The binder covers the N-terminal stretch of its target, a DUF91 domain-containing protein, together with a neighbouring acidic patch, a surface made mostly of loop and strand. It is an antibody Fv, with residues numbered sequentially along each chain. Every structure and binding outcome here is computed, and none has been measured.

Target sequence: MSPGKFNYEERHKYPHLIGEDTAVWTRFISKFPDKFDTVDYDVKVGSGSNTESIPDQSSKNYWALLTKKRIDVIAHKNSFVTIIEVKKRASLFTLGQILGYRFLYLREHPELHMVKTLIVCESISQDDRDVLSHHGIDFLIA

Starting design: VH: QITLKESGPTLVKPTQTLTLTCTVSGFSLSFKSVNWIRQPPGKALEWLGVILIIGRTYYNAAFMSRLTITKDNSKNQVVLTMNNMDPVDTATYYCARSNGASSYRTFAYWGQGTLVTVSS VL: DIQMTQSPSSLSASVGDRVTITCKASQDIDDDLAWYQQKPGKAPKLLIYDATTLETGVPDRFSGSGYGTDFTFTISSLQPEDIATYFCQQGYYHPLTFGQGTKLEIK

In silico complex, binder last:
């Protein structure tokens, strides 16, 4: 398995991460500088929206690209792959994202037996923490 | 400013080991990965491998059995070692790094390159 | 390994012409495609990365487009200093691979 395309390091900006999420991710890296080796940002998964009504193949491909799901971070450490969502405030919406991403990612990577999941956030309510725990989804505060 | 410079022998006999040193300036090897790329005369560029900021290496499988990349952050040096040289390995050898915005896998800064000729 | 196939292998055009070079990847590489300019005896110069992003200091007559397997490099108005060989390069999977090049001449 190829490593991620980026070093795991602090940057002024990260592909597709904007605003407060950039700051959260930067603080996470600073706090856990050895947790990962390499990363990928803005990883597209899934088929995108239905393009059957679009007659032109070039336009079909472009529309599918624009409507794919987008994973914030895929992190690599040795042979382990971790799907990461970065939020200032994590919620049950974040849980829905990461569960969906894990399903789609594994479907597209049949060589992987499993993939880890992690929510990196500044804050999350106790109820939402309990729900994450029930679903086996880890989180770390940054 | 940011520079990379390849140094080492320009003539090597078949079966000998090539050792090339990339000396960097204007940046730290603690913050940027360095790739080695070669170009046989009149042919396409061939990626040889990379050494990441953490020191982990990845090699092109075509060269993996005879290729080693190491670095010394304090000396600003990245070293390429290639065993069992053959006349087909005659090429210009480059070290290169990315810019600050792209992944490590695109090459914004290149050394001037050094031509290595492998012949009897 | 991902094979990168450029077309045409050589091209002759006049100053002011629009020049188009294509690059096809043997498998989907998303937008992880770079374009380089190389003049004789010199190291390659990065022009475009991530398929469409212009490297700092590169004139805006250069542009790139594409996603997946089919990529296009364009010079909107050819200048005399653009005589060079142009290469595409994928960064999607190891080993990183380059196209064979397109030699551009001024007529």
């Amino acid at each position: 398995m190829s490593p991620g395309k980026f070093n795991y390091e602090e940057r002024h900006k990260y592909p597709h991460l904007i605003g407060e999420d950039t700051a959260v991710w930067t603080r996470f890296i600073s706090k856990f500088p050895d947790k990962f080796d390499t990363v990928d940002y803005d990883v597209k998964v899934g088929s995108g929206s239905n393009t059957e009504s679009i007659p032109d193949q070039s336009s079909k491909n472009y529309w599918a690209l624009l409507t794919k799901k987008r994973i914030d971070v895929i992190a690599h450490k040795n042979s382990f792959v971790t799907i990461i969502e970065v939020k200032k405030r994590a919620s049950l919406f974040t849980l829905g994202q990461i569960l969906g991403y894990r399903f789609l990612y594994l479907r597209e990577h049949p060589e992987l037996h499993m993939v880890k999941t992690l929510i990196v956030c500044e804050s999350i309510s106790q109820d939402d923490r309990d729900v994450l725990s029930h679903h086996g989804i880890d989180f770390l505060i940054a | 400013q940011i520079t990379l410079k390849e140094s080492g022998p320009t003539l090597v006999k078949p079966t000998q080991t090539l050792t090339l040193t990339c000396t960097v300036s204007g940046f730290s090897l603690s913050f940027k990965s360095v790739n080695w790329i070669r170009q046989p005369p009149g042919k396409a560029l061939e990626w040889l491998g990379v050494i990441l900021i953490i020191g982990r290496t990845y090699y092109n499988a075509a060269f993996m059995s005879r290729l080693t990349i190491t670095k010394d952050n304090s000396k600003n040096q990245v070293v390429l070692t290639m065993n069992n040289m053959d006349p087909v390995d005659t090429a210009t050898y480059y070290c290169a790094r990315s810019n600050g915005a792209s992944s490590y896998r695109t090459f914004a800064y290149w050394g001037q390159g050094t031509l290595v000729t492998v012949s009897s | 390994d991902i094979q990168m196939t450029q077309s045409p292998s050589s091209l002759s055009a006049s100053v002011g012409d629009r020049v188009t070079i294509t690059c096809k990847a043997s498998q989907d590489i998303d937008d992880d495609l770079a374009w380089y300019q190389q003049k004789p005896g010199k190291a390659p110069k990065l022009l475009i990365y991530d398929a469409t992003t212009l490297e700092t200091g590169v004139p805006d007559r250069f542009s790139g487009s594409g996603y997946g397997t089919d990529f296009t490099f364009t010079i909107s108005s050819l200048q005399p200093e653009d005589i060079a060989t142009y290469f595409c390069q994928q960064g999607y999977y190891h080993p990183l691979t380059f196209g064979q090049g397109t030699k551009l001449e001024i007529k």

At the start, heavy CDR3 lies along target Pro3, Lys5 and Phe6 and reaches Arg11. Heavy Ser33 and Ile53 meet target Asn7, while heavy Ile54 and Arg56 meet target Asp37. The light chain touches target Ser2, Pro3 and Leu65, and light Asp32 forms a salt bridge with target Lys5.

The first candidate, lysine in place of heavy Ile54, is predicted to stabilize the complex. The isoleucine, in CDR2, rests against target Asp37. Lysine instead forms a salt bridge with target Asp34 and a hydrogen bond to the backbone of Pro33, while heavy Tyr104 gains a bond to the backbone of target Gly4. A flexible, positive side chain probably suits this acidic loop better than a hydrocarbon does. This becomes the working design.

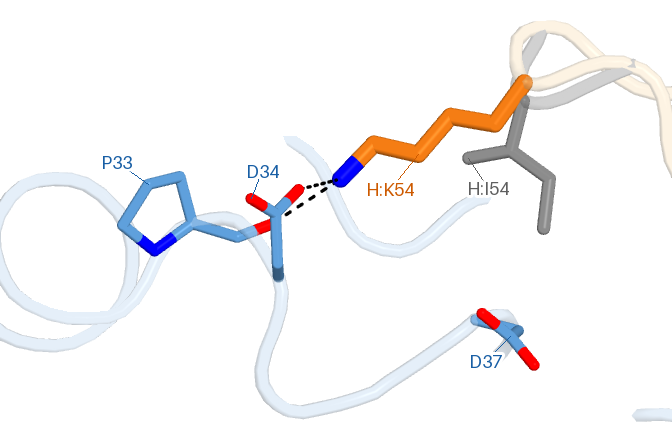
Lysine in place of heavy Ile54 near target Pro33, Asp34 and Asp37, with the old side chain gray, the new one orange and the target's residues blue. Here and below, any dashes link polar atoms that lie close in one sampled model; the description keeps to bonds found in a majority of the models.

Introducing isoleucine in place of light Tyr93 keeps predicted affinity about level. The CDR3 tyrosine lies against target Ser2, which isoleucine only grazes, so that packing seems to contribute little. The working design keeps tyrosine.

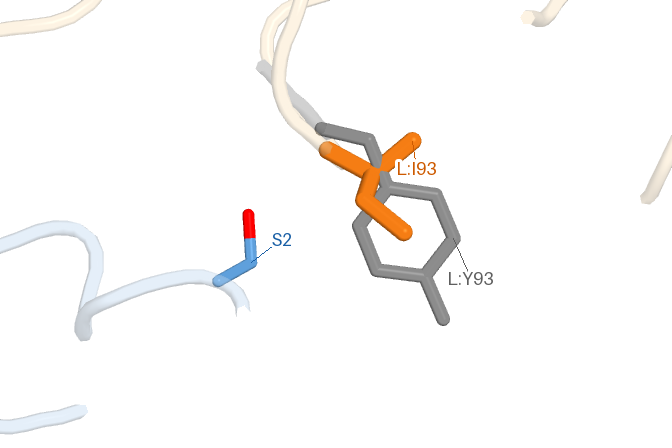
Isoleucine in place of light Tyr93, with target Ser2.

What arginine in place of heavy Leu52 produces is far weaker predicted binding. The CDR2 leucine only brushes target Asn7 and Thr38. The arginine variant cannot be placed reliably on the target, leaving no new contacts to interpret, though a long, charged side chain may fit this spot poorly. The edit is dropped.

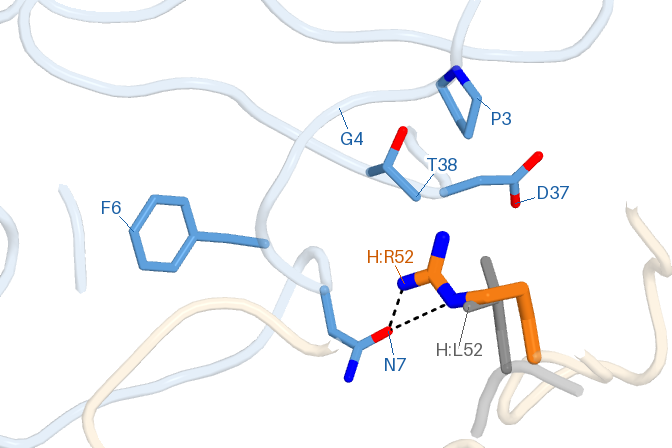
Arginine in place of heavy Leu52, with target Pro3, Gly4, Phe6, Asn7, Asp37 and Thr38.

Predicted affinity with lysine in place of heavy Phe31 is improved. Both side chains, in CDR1, make only glancing contact with target Glu9. A hydrogen bond from the backbone of heavy Ala101 to target Arg11, seen at the start but since lost, returns. Longer-range attraction to the glutamate may help, although no salt bridge appears. The edit joins heavy Lys54 in the working design.

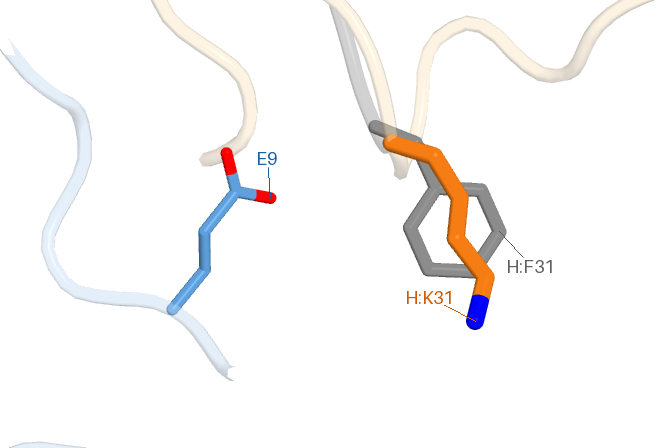
Lysine in place of heavy Phe31, with target Glu9.

With phenylalanine in place of heavy Ala101, the binder is expected to bind much as before. This CDR3 position bonds to target Arg11 through its backbone, which either residue can supply, and the ring finds no additional partner. Alanine stays.

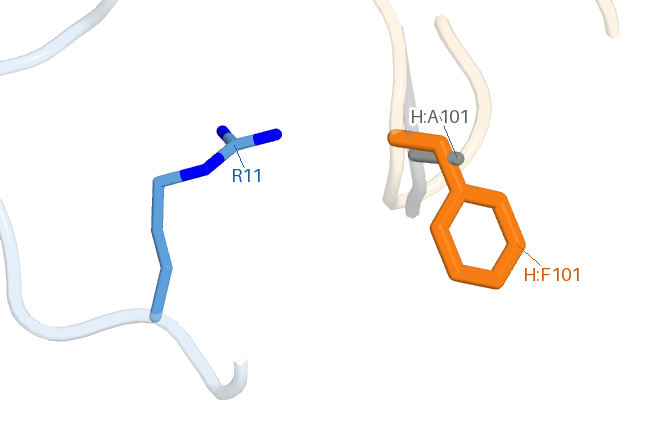
Phenylalanine in place of heavy Ala101, with target Arg11.

Tryptophan in place of heavy Gly100 leaves the modelled complex about as stable. Here too, a backbone hydrogen bond to target Arg11 survives a much larger side chain. Heavy Tyr104 loses its bond to target Gly4 and its packing against Phe6, and light Tyr92 comes away from target Lys5, all without evident net cost. The working design retains glycine.

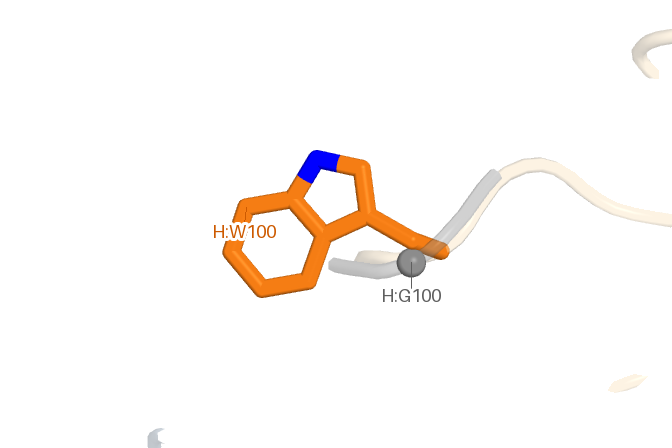
Tryptophan in place of heavy Gly100, with no target residue near enough to be drawn.

Introducing arginine in place of heavy Lys31 roughly preserves predicted affinity. Arginine skims target Glu9 just as lysine does, while light Tyr92 loses its packing against target Lys5. The tie fits the idea that charge matters more than shape at this position. Lysine is kept.

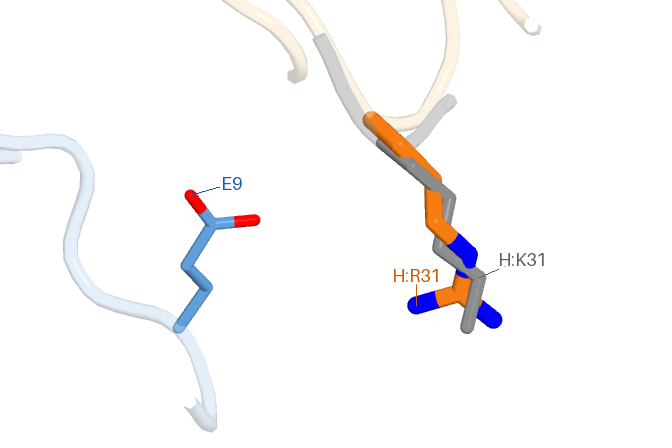
Arginine in place of heavy Lys31, with target Glu9.

Methionine in place of heavy Ser103 produces weaker predicted binding. Both residues sit against target Lys5 and Phe6, so the longer chain gains no new partner, and heavy Ala101 loses its backbone bond to target Arg11. The added bulk may shift CDR3 where it runs close to the target strand. Serine stays.

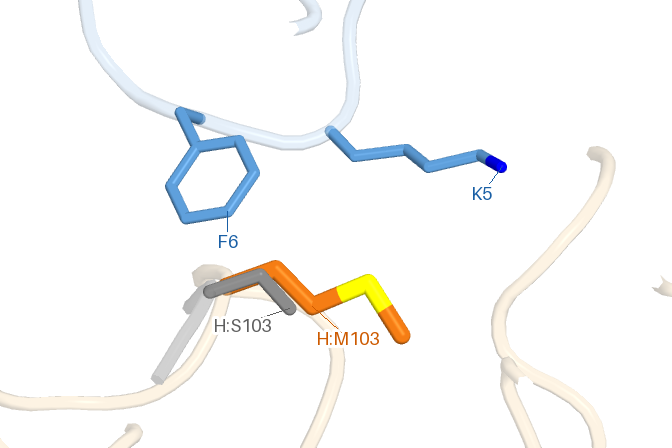
Methionine in place of heavy Ser103, with target Lys5 and Phe6.

Computed affinity with glycine in place of heavy Leu52 is reduced. Leucine's faint contacts with target Asn7 and Thr38 give way to no lasting contact at all. Heavy Arg56 gains a hydrogen bond to target Asn78, but heavy Ala101 releases target Arg11 and light Tyr92 leaves target Lys5. Leucine may support the surrounding loops in a way glycine cannot, and it remains in the working design.

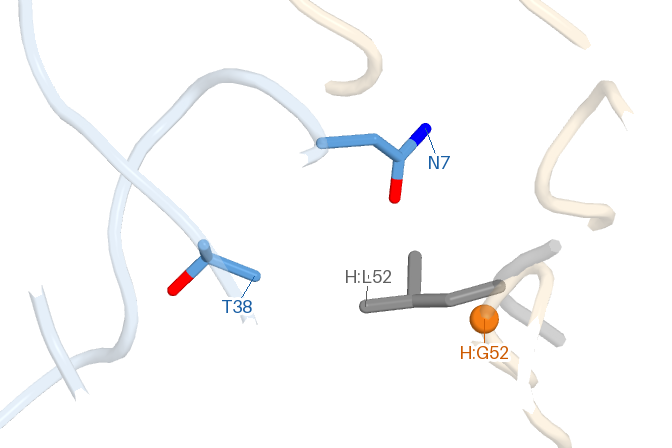
Glycine in place of heavy Leu52, with target Asn7 and Thr38.

Carrying valine in place of heavy Ile53, the next candidate is predicted to bind less readily. In the working design, isoleucine lies against both target Asn7 and Glu9, whereas valine, one carbon smaller, reaches only Asn7. Heavy Lys54 gains a bond to the backbone of target Phe36, but heavy Tyr104 loses its bond to target Gly4 and its packing against Phe6, and light Tyr92 loses target Lys5. Isoleucine's extra reach plausibly helps seat the binder, and it is retained.

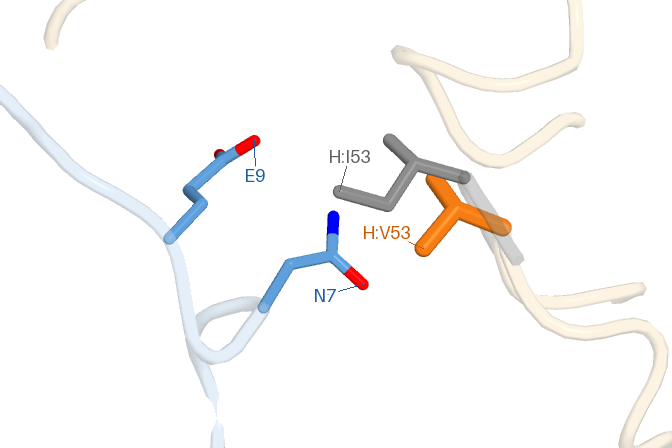
Valine in place of heavy Ile53, with target Asn7 and Glu9.

The computed outcome of leucine in place of heavy Arg56 is a more stable complex. Arginine's salt bridge with target Asp37 gives way to leucine packing against the same residue, and the backbone of heavy Ile53 gains a hydrogen bond to target Asn7. Surface salt bridges often yield little once the cost of shedding water is paid, and leucine may let CDR2 settle better against the target. The edit enters the working design.

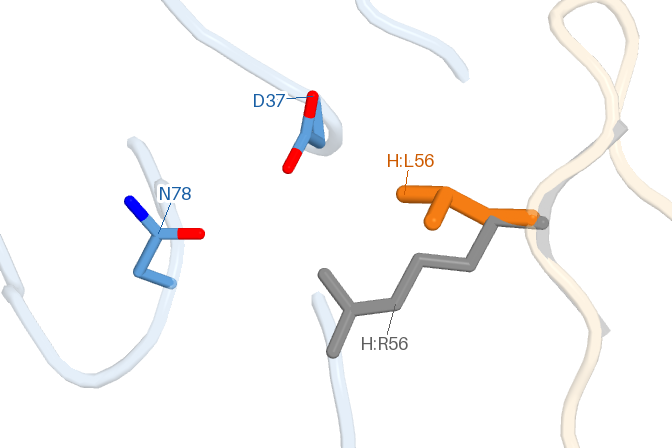
Leucine in place of heavy Arg56, with target Asp37 and Asn78.

Introducing glutamine in place of heavy Leu52 sharply lowers predicted affinity. Like leucine, glutamine grazes target Asn7 and Thr38, and it also brushes Pro3. However, heavy Ile53 loses its backbone bond to target Asn7, and heavy Tyr104 its bond to target Gly4 and its packing against Phe6. Taken with arginine and glycine, this suggests that hydrophobic bulk here shapes the binding surface, and that a large polar group disturbs it more than a gap does. Leucine stays.

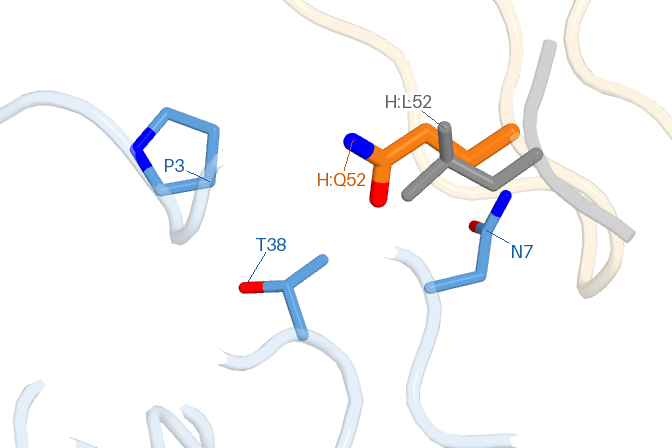
Glutamine in place of heavy Leu52, with target Pro3, Asn7 and Thr38.

What asparagine in place of light Gly91 produces is essentially unaltered predicted binding. Either residue at this CDR3 position scarcely reaches target Lys5. Heavy Ser103 gains a hydrogen bond to that lysine's backbone while heavy Ile53 loses its bond to target Asn7, changes that may offset each other. The edit is not carried forward.

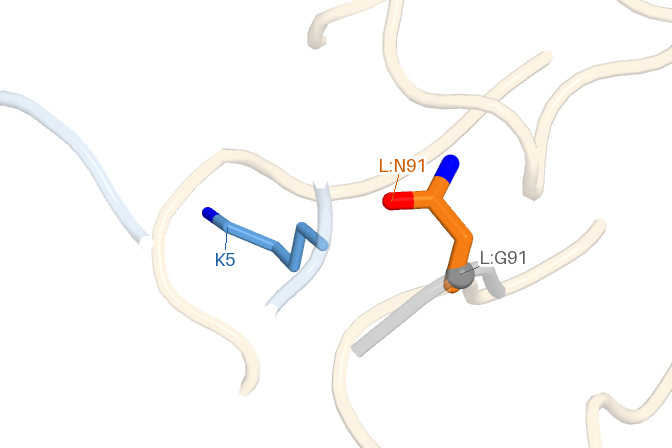
Asparagine in place of light Gly91, with target Lys5.

Modelled affinity with lysine in place of heavy Arg105 is reduced. Lysine preserves the hydrogen bond to the backbone of target Pro3 but lacks arginine's packing against target Lys5. Heavy Ser103 gains a bond to the backbone of target Lys5 and comes off Phe6. Since the charge is the same, arginine's broad, flat guanidinium group probably makes the difference. Arginine is kept.

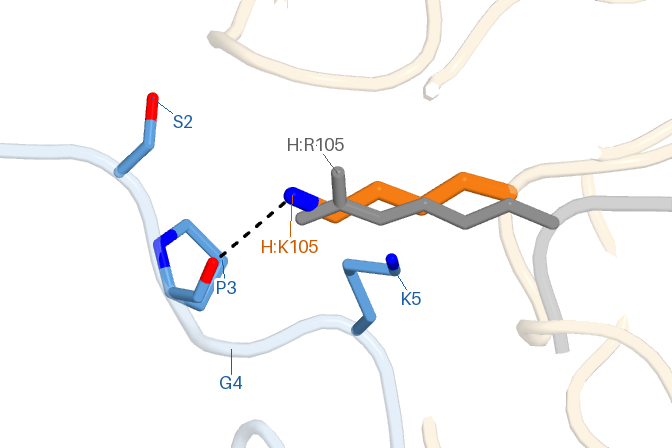
Lysine in place of heavy Arg105, with target Ser2, Pro3, Gly4 and Lys5.

The best design of the series has lysine in place of heavy Phe31, lysine in place of heavy Ile54 and leucine in place of heavy Arg56, with the light chain unchanged. It is predicted to bind far better than the start, and its interface is modelled with confidence.

Final design: VH: QITLKESGPTLVKPTQTLTLTCTVSGFSLSKKSVNWIRQPPGKALEWLGVILIKGLTYYNAAFMSRLTITKDNSKNQVVLTMNNMDPVDTATYYCARSNGASSYRTFAYWGQGTLVTVSS VL: DIQMTQSPSSLSASVGDRVTITCKASQDIDDDLAWYQQKPGKAPKLLIYDATTLETGVPDRFSGSGYGTDFTFTISSLQPEDIATYFCQQGYYHPLTFGQGTKLEIK

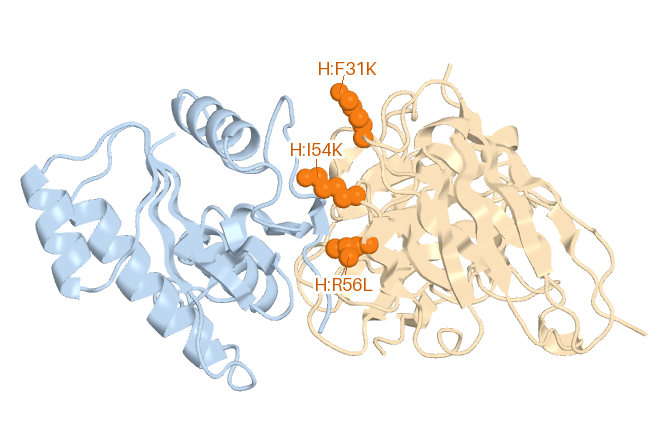
The whole final complex, with the target pale blue, the binder pale orange and the side chains that differ from the start as orange spheres.

Against this target, the predictions favor a binder that holds the N-terminal stretch with heavy CDR3: a small serine at heavy 103, heavy Tyr104 paired backbone to backbone with target Lys5, and arginine at heavy 105. Heavy Ser33 and Tyr58 and light Asp32 and His94 add to that hold, though, like heavy Tyr104, they are untested by edits. Near the target's acidic loop residues, the predictions favor positive charge, with lysine at heavy 54 and lysine or arginine at heavy 31. Against its strands they favor aliphatic side chains: leucine at heavy 52, isoleucine at heavy 53 and leucine at heavy 56, even beside an aspartate.

The edits tried at heavy 100 and 101 and light 91 and 93 bring no predicted gain. The predictions argue against methionine's bulk at heavy 103, a shorter side chain at heavy 53 and lysine at heavy 105. Above all, they disfavor a polar or charged replacement for heavy Leu52, however little that residue appears to touch the target.